The binder covered a largely hydrophobic surface of its target, a WbqC family protein from a Bacteroidales bacterium, where loops and helices presented several aromatic side chains alongside charged ones. All structures and effects described here were predicted, and no binding measurement entered into them.

Target sequence: MSSKTILLSTAYLPPVPYMSALLSADKFFIEAHETYLKQTYRNRCVILSANGPLPLVIPVIKPKGNHTSITEVIIDYSTNWNRNHWRAIESAYRKSAYFDFIADMLMPFYQNRFYTLWELNNQLLMAILDFLESPVKIHFTSEYQKIAPEWVMDFRYTISPKAKMPVTGLPATLPYFQVFEFRFGFTPNLSVIDLLFNEGLMARETLRIKDKG

Starting design, a 69-residue minibinder: SLEERYKRFFEIAKELVKEGLLDDVDEEESKEFKKNPGKFNKFQRKVIKKLAKKMSPMEVMRLLARGKR

Here is the predicted structure of the unmutated complex.
Amino acid sequence: MSSKTILLSTAYLPPVPYMSALLSADKFFIEAHETYLKQTYRNRCVILSANGPLPLVIPVIKPKGNHTSITEVIIDYSTNWNRNHWRAIESAYRKSAYFDFIADMLMPFYQNRFYTLWELNNQLLMAILDFLESPVKIHFTSEYQKIAPEWVMDFRYTISPKAKMPVTGLPATLPYFQVFEFRFGFTPNLSVIDLLFNEGLMARETLRIKDKG
Amino acid sequence: SLEERYKRFFEIAKELVKEGLLDDVDEEESKEFKKNPGKFNKFQRKVIKKLAKKMSPMEVMRLLARGKR
């Protein structure tokens, strides 16, 4: 049976399917050499508020305009986006079972400043993986390839806010409890933090993380 | 399935009662979890609150995630 290698974009608090793909792979790469692509999960996530799905968008500065590399994208703190995101997360998940635990992990990322989007996304991802007790090695691409090698499953552009699930090559999201499910039904493609707030470490089963045996 | 995960959480809670870490749990309450996931969320919060009086947050989470099989 062939090993499974996948290619992902960077993502802000990635959606559950992104995390499932990452954790199911034998090896994964995060694209480090692409030009920034707006209106994607690179700088936004979706949480489920009392009023329905709520996008949280990090404002960015592109120093080279449309030629800005993903690693050069600067976070724009001229607005209070960090305070606003934190308040939205707190309001959405205060009644979740694991609020205090997940909030403690996340809060420092909204109290401290990060220079680049790349740095923030990577550090959030590492904190989430550490919480999940999943010892995965994060690999970064060394060059941009418009078309990924045939042996690599390329998710850089198919896991996106504009696409509807299912994504070819991804398993369907296992159902889990959502705080506002009683109003909206089960909402797919929410940020992995929706899962973590509601399930804590039980999220490992929902993400299909295998035990080491 | 969600039902299997609700049942597993309840079984862990029963084990914790046997170990003296929780006072008791209501078997009849668990029968409603499938039909009313909000009741399961309320049960989880109640269990977590009781455990948090006795141990650290990480200890609580590890206890509640033990024995995933």
């Amino acid at each position: 049976m062939s090993s499974k290698t996948i290619l992902l974009s960077t993502a802000y608090l990635p959606p559950v399917p992104y995390m499932s793909a990452l954790l199911s792979a034998d090896k994964f790469f995060i694209e480090a050499h692409e030009t920034y692509l707006k209106q994607t999960y690179r700088n936004r996530c979706v949480i489920l508020s009392a009023n329905g799905p709520l996008p949280l968008v990090i404002p960015v500065i592109k120093p080279k305009g449309n030629h800005t590399s993903i690693t050069e994208v600067i976070i724009d703190y001229s607005t209070n986006w960090n305070r606003n995101h934190w308040r939205a997360i707190e309001s959405a998940y205060r009644k979740s079972a694991y609020f205090d635990f997940i909030a403690d992990m996340l809060m420092p990322f909204y109290q401290n400043r990060f220079y680049t989007l790349w740095e923030l996304n990577n550090q959030l991802l590492m904190a989430i993986l550490d919480f999940l007790e999943s010892p995965v090695k994060i690999h970064f691409t060394s060059e941009y390839q418009k078309i990924a090698p045939e042996w690599v499953m390329d998710f850089r552009y198919t896991i996106s806010p504009k696409a509807k699930m299912p994504v070819t090559g991804l398993p369907a999201t296992l159902p889990y409890f959502q705080v506002f499910e009683f109003r909206f039904g089960f909402t797919p493609n929410l940020s992995v933090i929706d899962l973590l707030f509601n399930e804590g470490l039980m999220a490992r089963e929902t993400l299909r993380i295998k035990d080491k045996g | 399935s969600l039902e299997e995960r609700y049942k597993r959480f309840f079984e862990i809670a029963k084990e914790l009662v046997k170990e003296g870490l929780l006072d008791d749990v209501d078997e009849e309450e668990s029968k409603e979890f499938k039909k009313n996931p909000g009741k399961f969320n309320k049960f989880q919060r109640k269990v977590i609150k009781k455990l948090a009086k006795k141990m650290s947050p990480m200890e609580v989470m590890r206890l509640l995630a033990r024995g995933k099989r």

In binder helix 1, L2 and R5 met the target around P175. In helix 3, P37 and N41 lay against target F177, while Q44, R45 and I48 gathered around target A97. Helix 4 set P57, V60 and M61 against target F101. Each mutant was made from, and compared with, the best design up to that point, called the incumbent.

## Mutant 1: M58Y

For M58Y, the predicted consequence was weaker binding. Binder M58, in helix 4, had only grazed target E133, and the tyrosine mutant could not be placed reliably on the target. A rigid ring may have been hard to accommodate, but so faint a contact did not explain the loss.

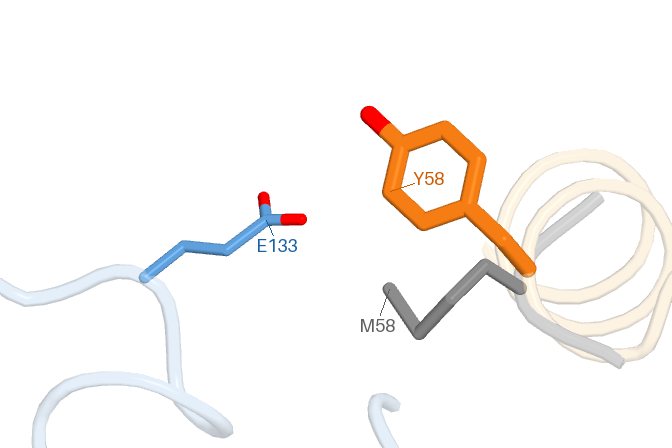
M58Y beside target E133, with the old side chain in gray, the new one in orange and the target in blue. The close-ups each come from a single predicted structure, whose polar contacts are dashed; the discussion ignores those that don't recur across predictions.

## Mutant 2: Y6I/P37E

Y6I/P37E in the binder was expected to lower affinity sharply. Binder P37 had rested on target F177, which binder Y6 brushed, and no dependable pose emerged without them. A carboxylate is a poor partner for an aromatic face, although either substitution could have been responsible.

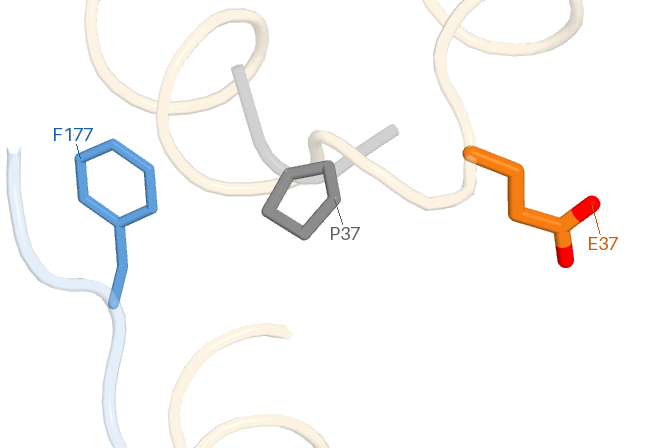
P37E near target F177, with the mutant laid onto the incumbent's pose.

## Mutant 3: M61W

The bottom line on M61W was poorer predicted binding. Binder M61, in helix 4, had nestled among target Y98, F101, F131 and L201; with tryptophan, the binder's placement became uncertain. A flexible methionine can mold itself to such a hydrophobic cluster, whereas the broad indole probably could not.

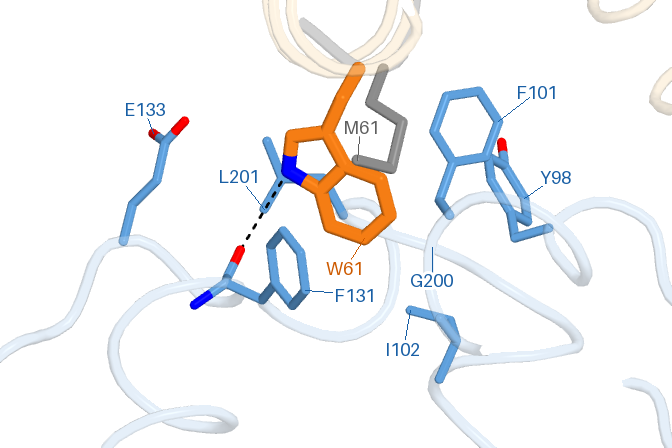
M61W among target Y98, F101, I102, F131, E133, G200 and L201.

## Mutant 4: P37V

P37V, within the binding region, strongly disfavored binding in the prediction. Proline's packing against target F177 gave way to a poorly defined complex. Valine is also small and nonpolar, so hydrophobicity alone seemed insufficient: proline's ring shape or its restraint on the backbone probably mattered.

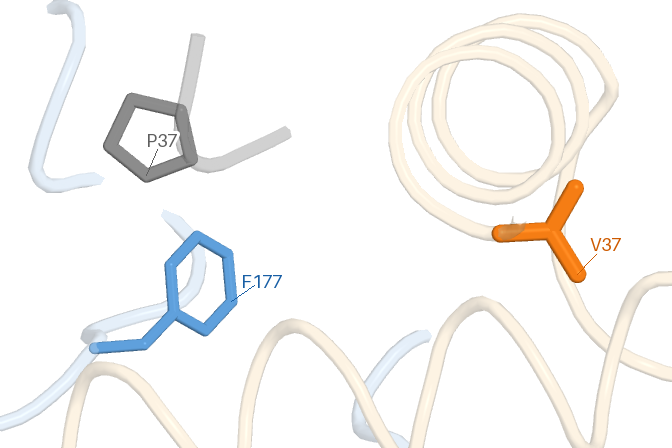
P37V near target F177, with the mutant superimposed on the incumbent's pose.

## Mutant 5: N41Y

With N41Y, modelled binding worsened. Binder N41, in helix 3, had hydrogen-bonded to the backbone of target K95 while leaning on target F177. The mutant had no trustworthy pose, perhaps because tyrosine was too long to make the same short-range bond.

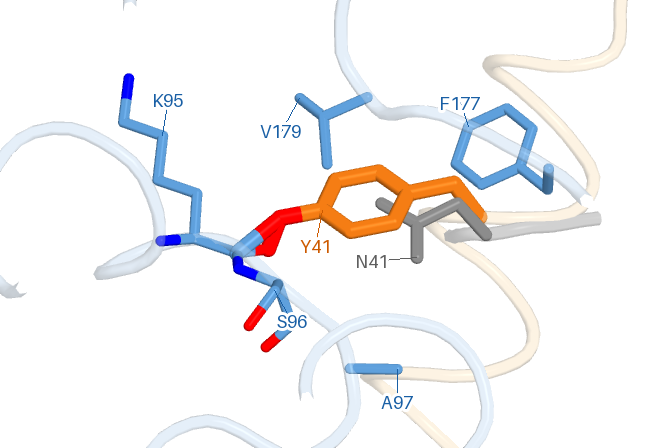
N41Y with target K95, S96, A97, F177 and V179.

## Mutant 6: M58V

M58V was expected to leave affinity about the same, and it was not carried forward. Methionine's glancing contact with target E133 disappeared, and valine found no steady partner. Position 58 thus appeared to contribute little, even though tyrosine had been poorly tolerated there.

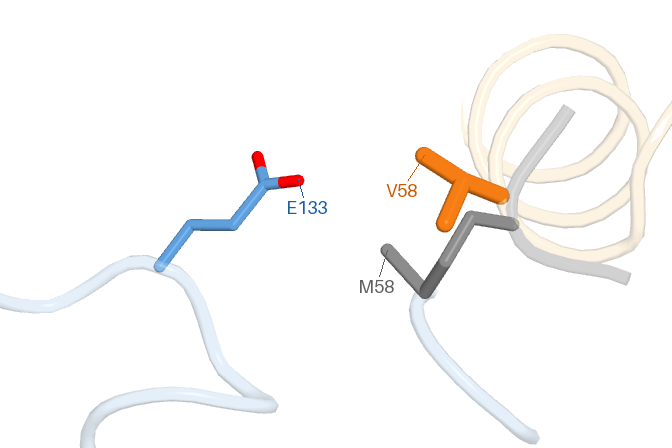
M58V beside target E133.

## Mutant 7: F9S/R69E

The verdict on F9S/R69E was much poorer predicted binding. Binder F9, in helix 1, had lightly touched target Y98, and the binder's terminal R69 had formed a salt bridge with target D211. No convincing complex remained. Charge reversal could have turned attraction into repulsion, but this pair alone could not separate that from losing the phenylalanine.

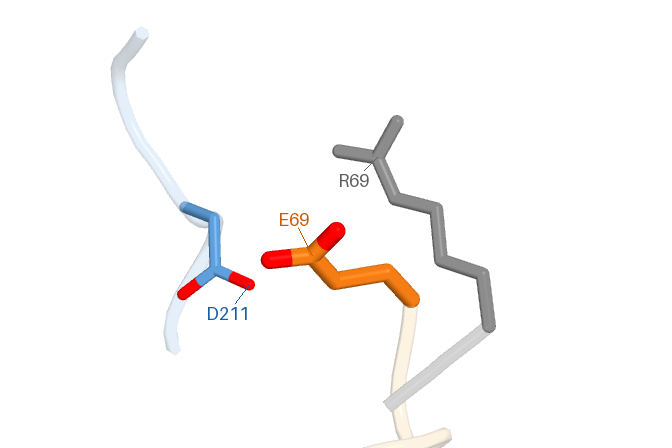
R69E beside target D211.

## Mutant 8: P37T/R45N

P37T/R45N, both in helix 3, weighed heavily against computed binding. Binder P37 had covered target F177, and R45 had lain along target K95 and A97; the mutant's pose was unresolved. Given P37V, losing proline may have been enough, leaving the cost of the shorter asparagine unknown.

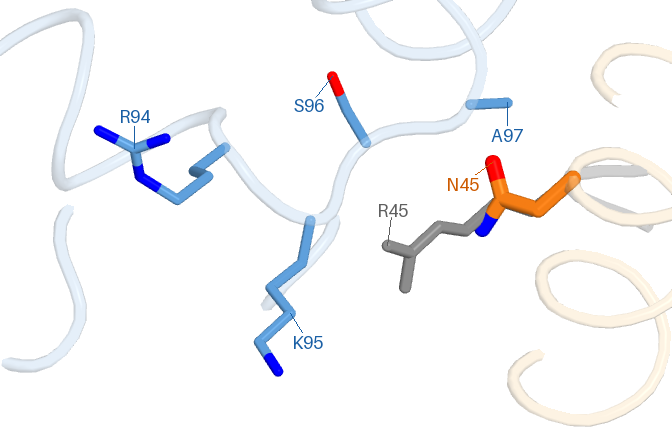
R45N with target R94, K95, S96 and A97.

## Mutant 9: F9S

For F9S alone, the prediction was that binding worsened. The slight contact between binder F9 and target Y98 hardly explained why the mutant lacked a clear pose, though the ring may have supported the binder's own fold. F9S/R69E had fared worse still, suggesting that R69E added a penalty.

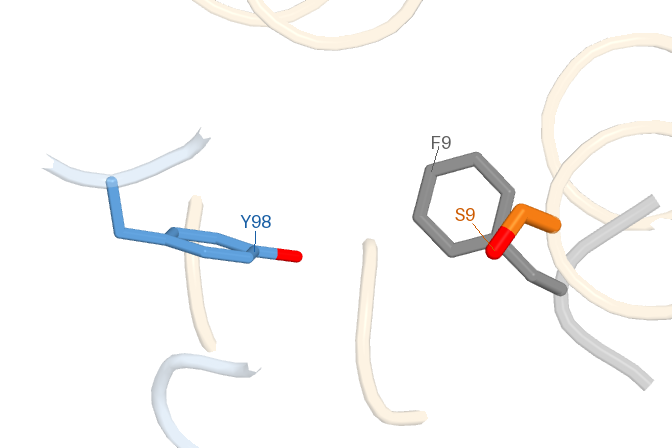
F9S beside target Y98.

## Mutant 10: R5K

R5K in the binder was expected to raise affinity greatly, and this mutant became the incumbent. Like arginine, lysine formed a salt bridge with target E199 and hydrogen bonds to target T206 and the backbone of target P175. Elsewhere, binder A65 gained packing against target M202. Lysine's compact charged tip may have let the binder settle more snugly, although its unchanged partners did not account for so large a gain.

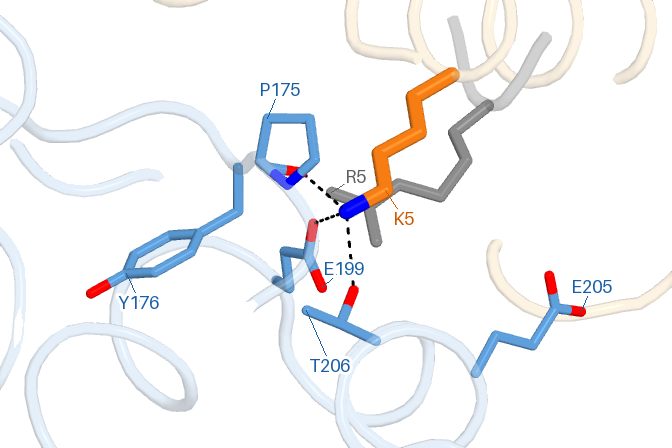
R5K with target P175, Y176, E199, E205 and T206.

## Mutant 11: I48M/M61T

I48M/M61T came down to far poorer predicted binding. Binder I48 had contacted target A97, Y98 and F101, sharing both rings with binder M61, which also reached target F131 and L201. The mutant could not be positioned with confidence. Short, polar threonine plausibly left this patch underfilled, but neither substitution was tested alone.

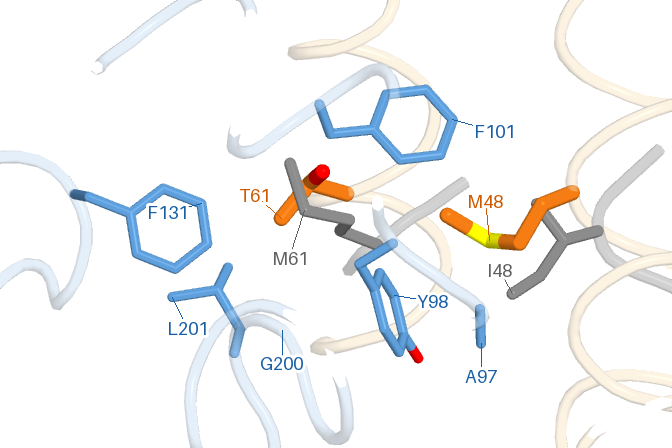
I48M/M61T among target A97, Y98, F101, F131, G200 and L201.

## Mutant 12: K5R/K14S

K5R/K14S, in helix 1, strongly disfavored modelled binding. The restored arginine kept its bonds to target E199 and T206 but missed the backbone of target P175. Binder position 14 had no steady target contact before or after. Since R5K alone had helped so much, its reversal was the likelier cause.

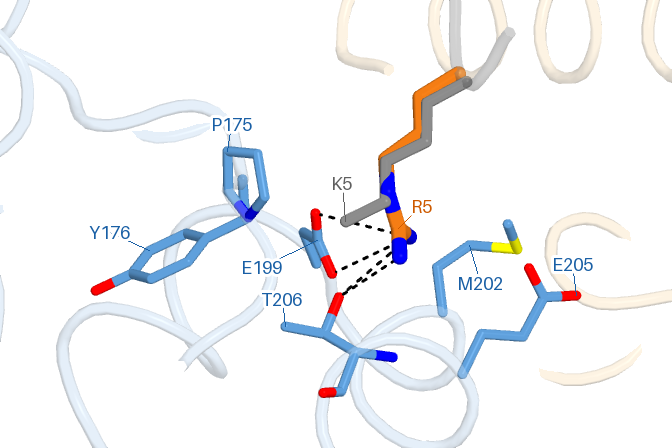
K5R with target P175, Y176, E199, M202, E205 and T206.

## Mutant 13: K5T

In the case of K5T, predicted binding fell steeply. Binder K5 had linked target P175, E199 and T206, whereas threonine held none of them. It was presumably too short to reach, and it had no charge to offer the glutamate.

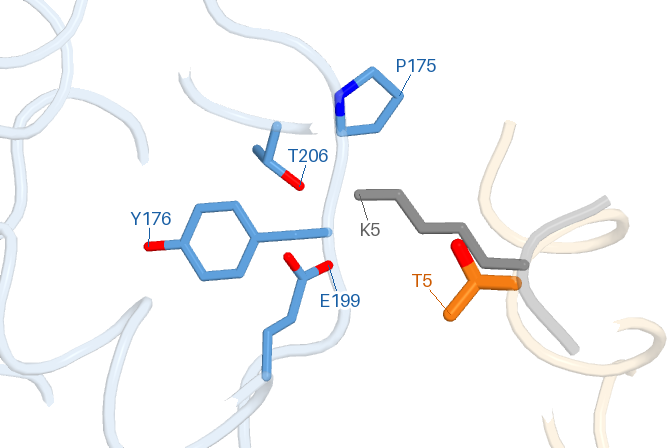
K5T with target P175, Y176, E199 and T206.

## Mutant 14: F9Y

F9Y was expected to reduce affinity substantially. Where phenylalanine had skimmed target Y98, tyrosine hydrogen-bonded to it and pressed against target M202, and binder L64 also reached Y98. However, binder K5 lost its bond to the backbone of target P175, and binder R45 lost its packing on target A97. Accommodating the hydroxyl may have shifted the binder, trading valuable contacts for lesser ones.

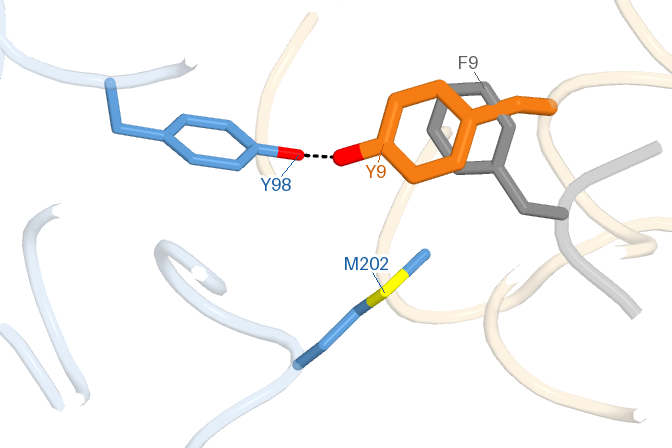
F9Y with target Y98 and M202.

## Mutant 15: G38Q/I48V

The bottom line on G38Q/I48V was improved predicted binding, and both helix 3 substitutions were carried forward. Binder G38 had scarcely reached target F177, whereas glutamine hydrogen-bonded to the backbone of target V179 and lay against target F182. Binder V48 kept target Y98 and F101 but gave up A97, and binder L64 gained contact with Y98. Glutamine's reach offered a plausible explanation, but the two contributions were not separated.

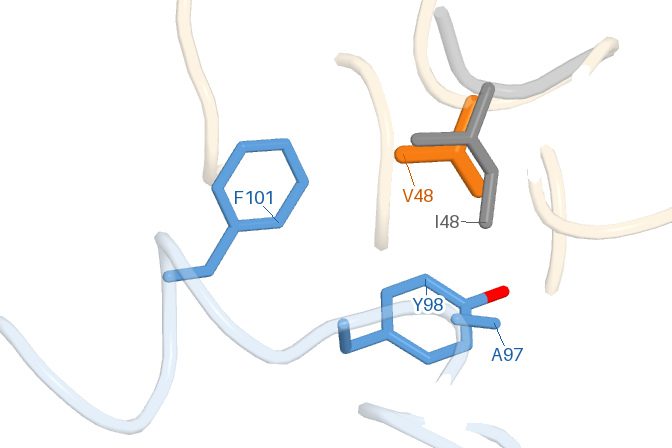
I48V with target A97, Y98 and F101.

## The best design

The best design overall was R5K/G38Q/I48V, predicted to bind far better than the start, with a confidently modelled interface.

Final sequence: SLEEKYKRFFEIAKELVKEGLLDDVDEEESKEFKKNPQKFNKFQRKVVKKLAKKMSPMEVMRLLARGKR

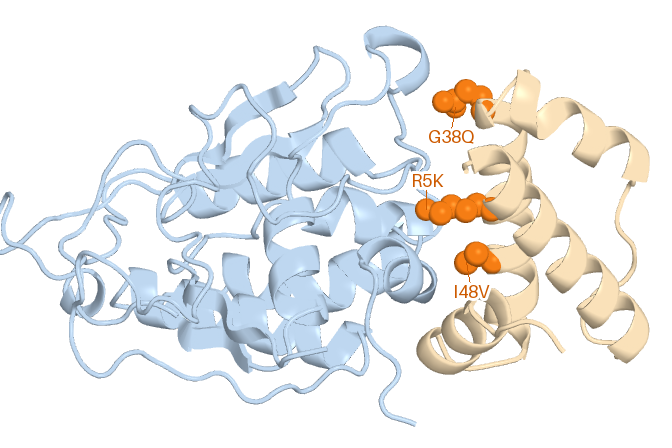
The whole final complex, with the target in pale blue, the binder in pale orange and the side chains that differ from the start as orange spheres.

## What this target wanted

The predictions favored a nonpolar center over target Y98, F101 and L201, supplied by binder V48, A52, P57, V60, M61, L64 and A65, with flexible methionine preferred to tryptophan at 61. At target F177, they favored proline at binder position 37 and a short hydrogen-bonding amide at 41. The clearest gain came from lysine at binder position 5, facing target E199. Glutamine at binder position 38, reaching target V179 and F182, was favored together with valine at 48.

The predictions argued against arginine or threonine at binder position 5, against replacing P37, and against large aromatic side chains at 41, 58 or 61. They also favored keeping binder F9 over serine or tyrosine: a residue with little target contact could still matter, and an added hydrogen bond could come with weaker predicted binding.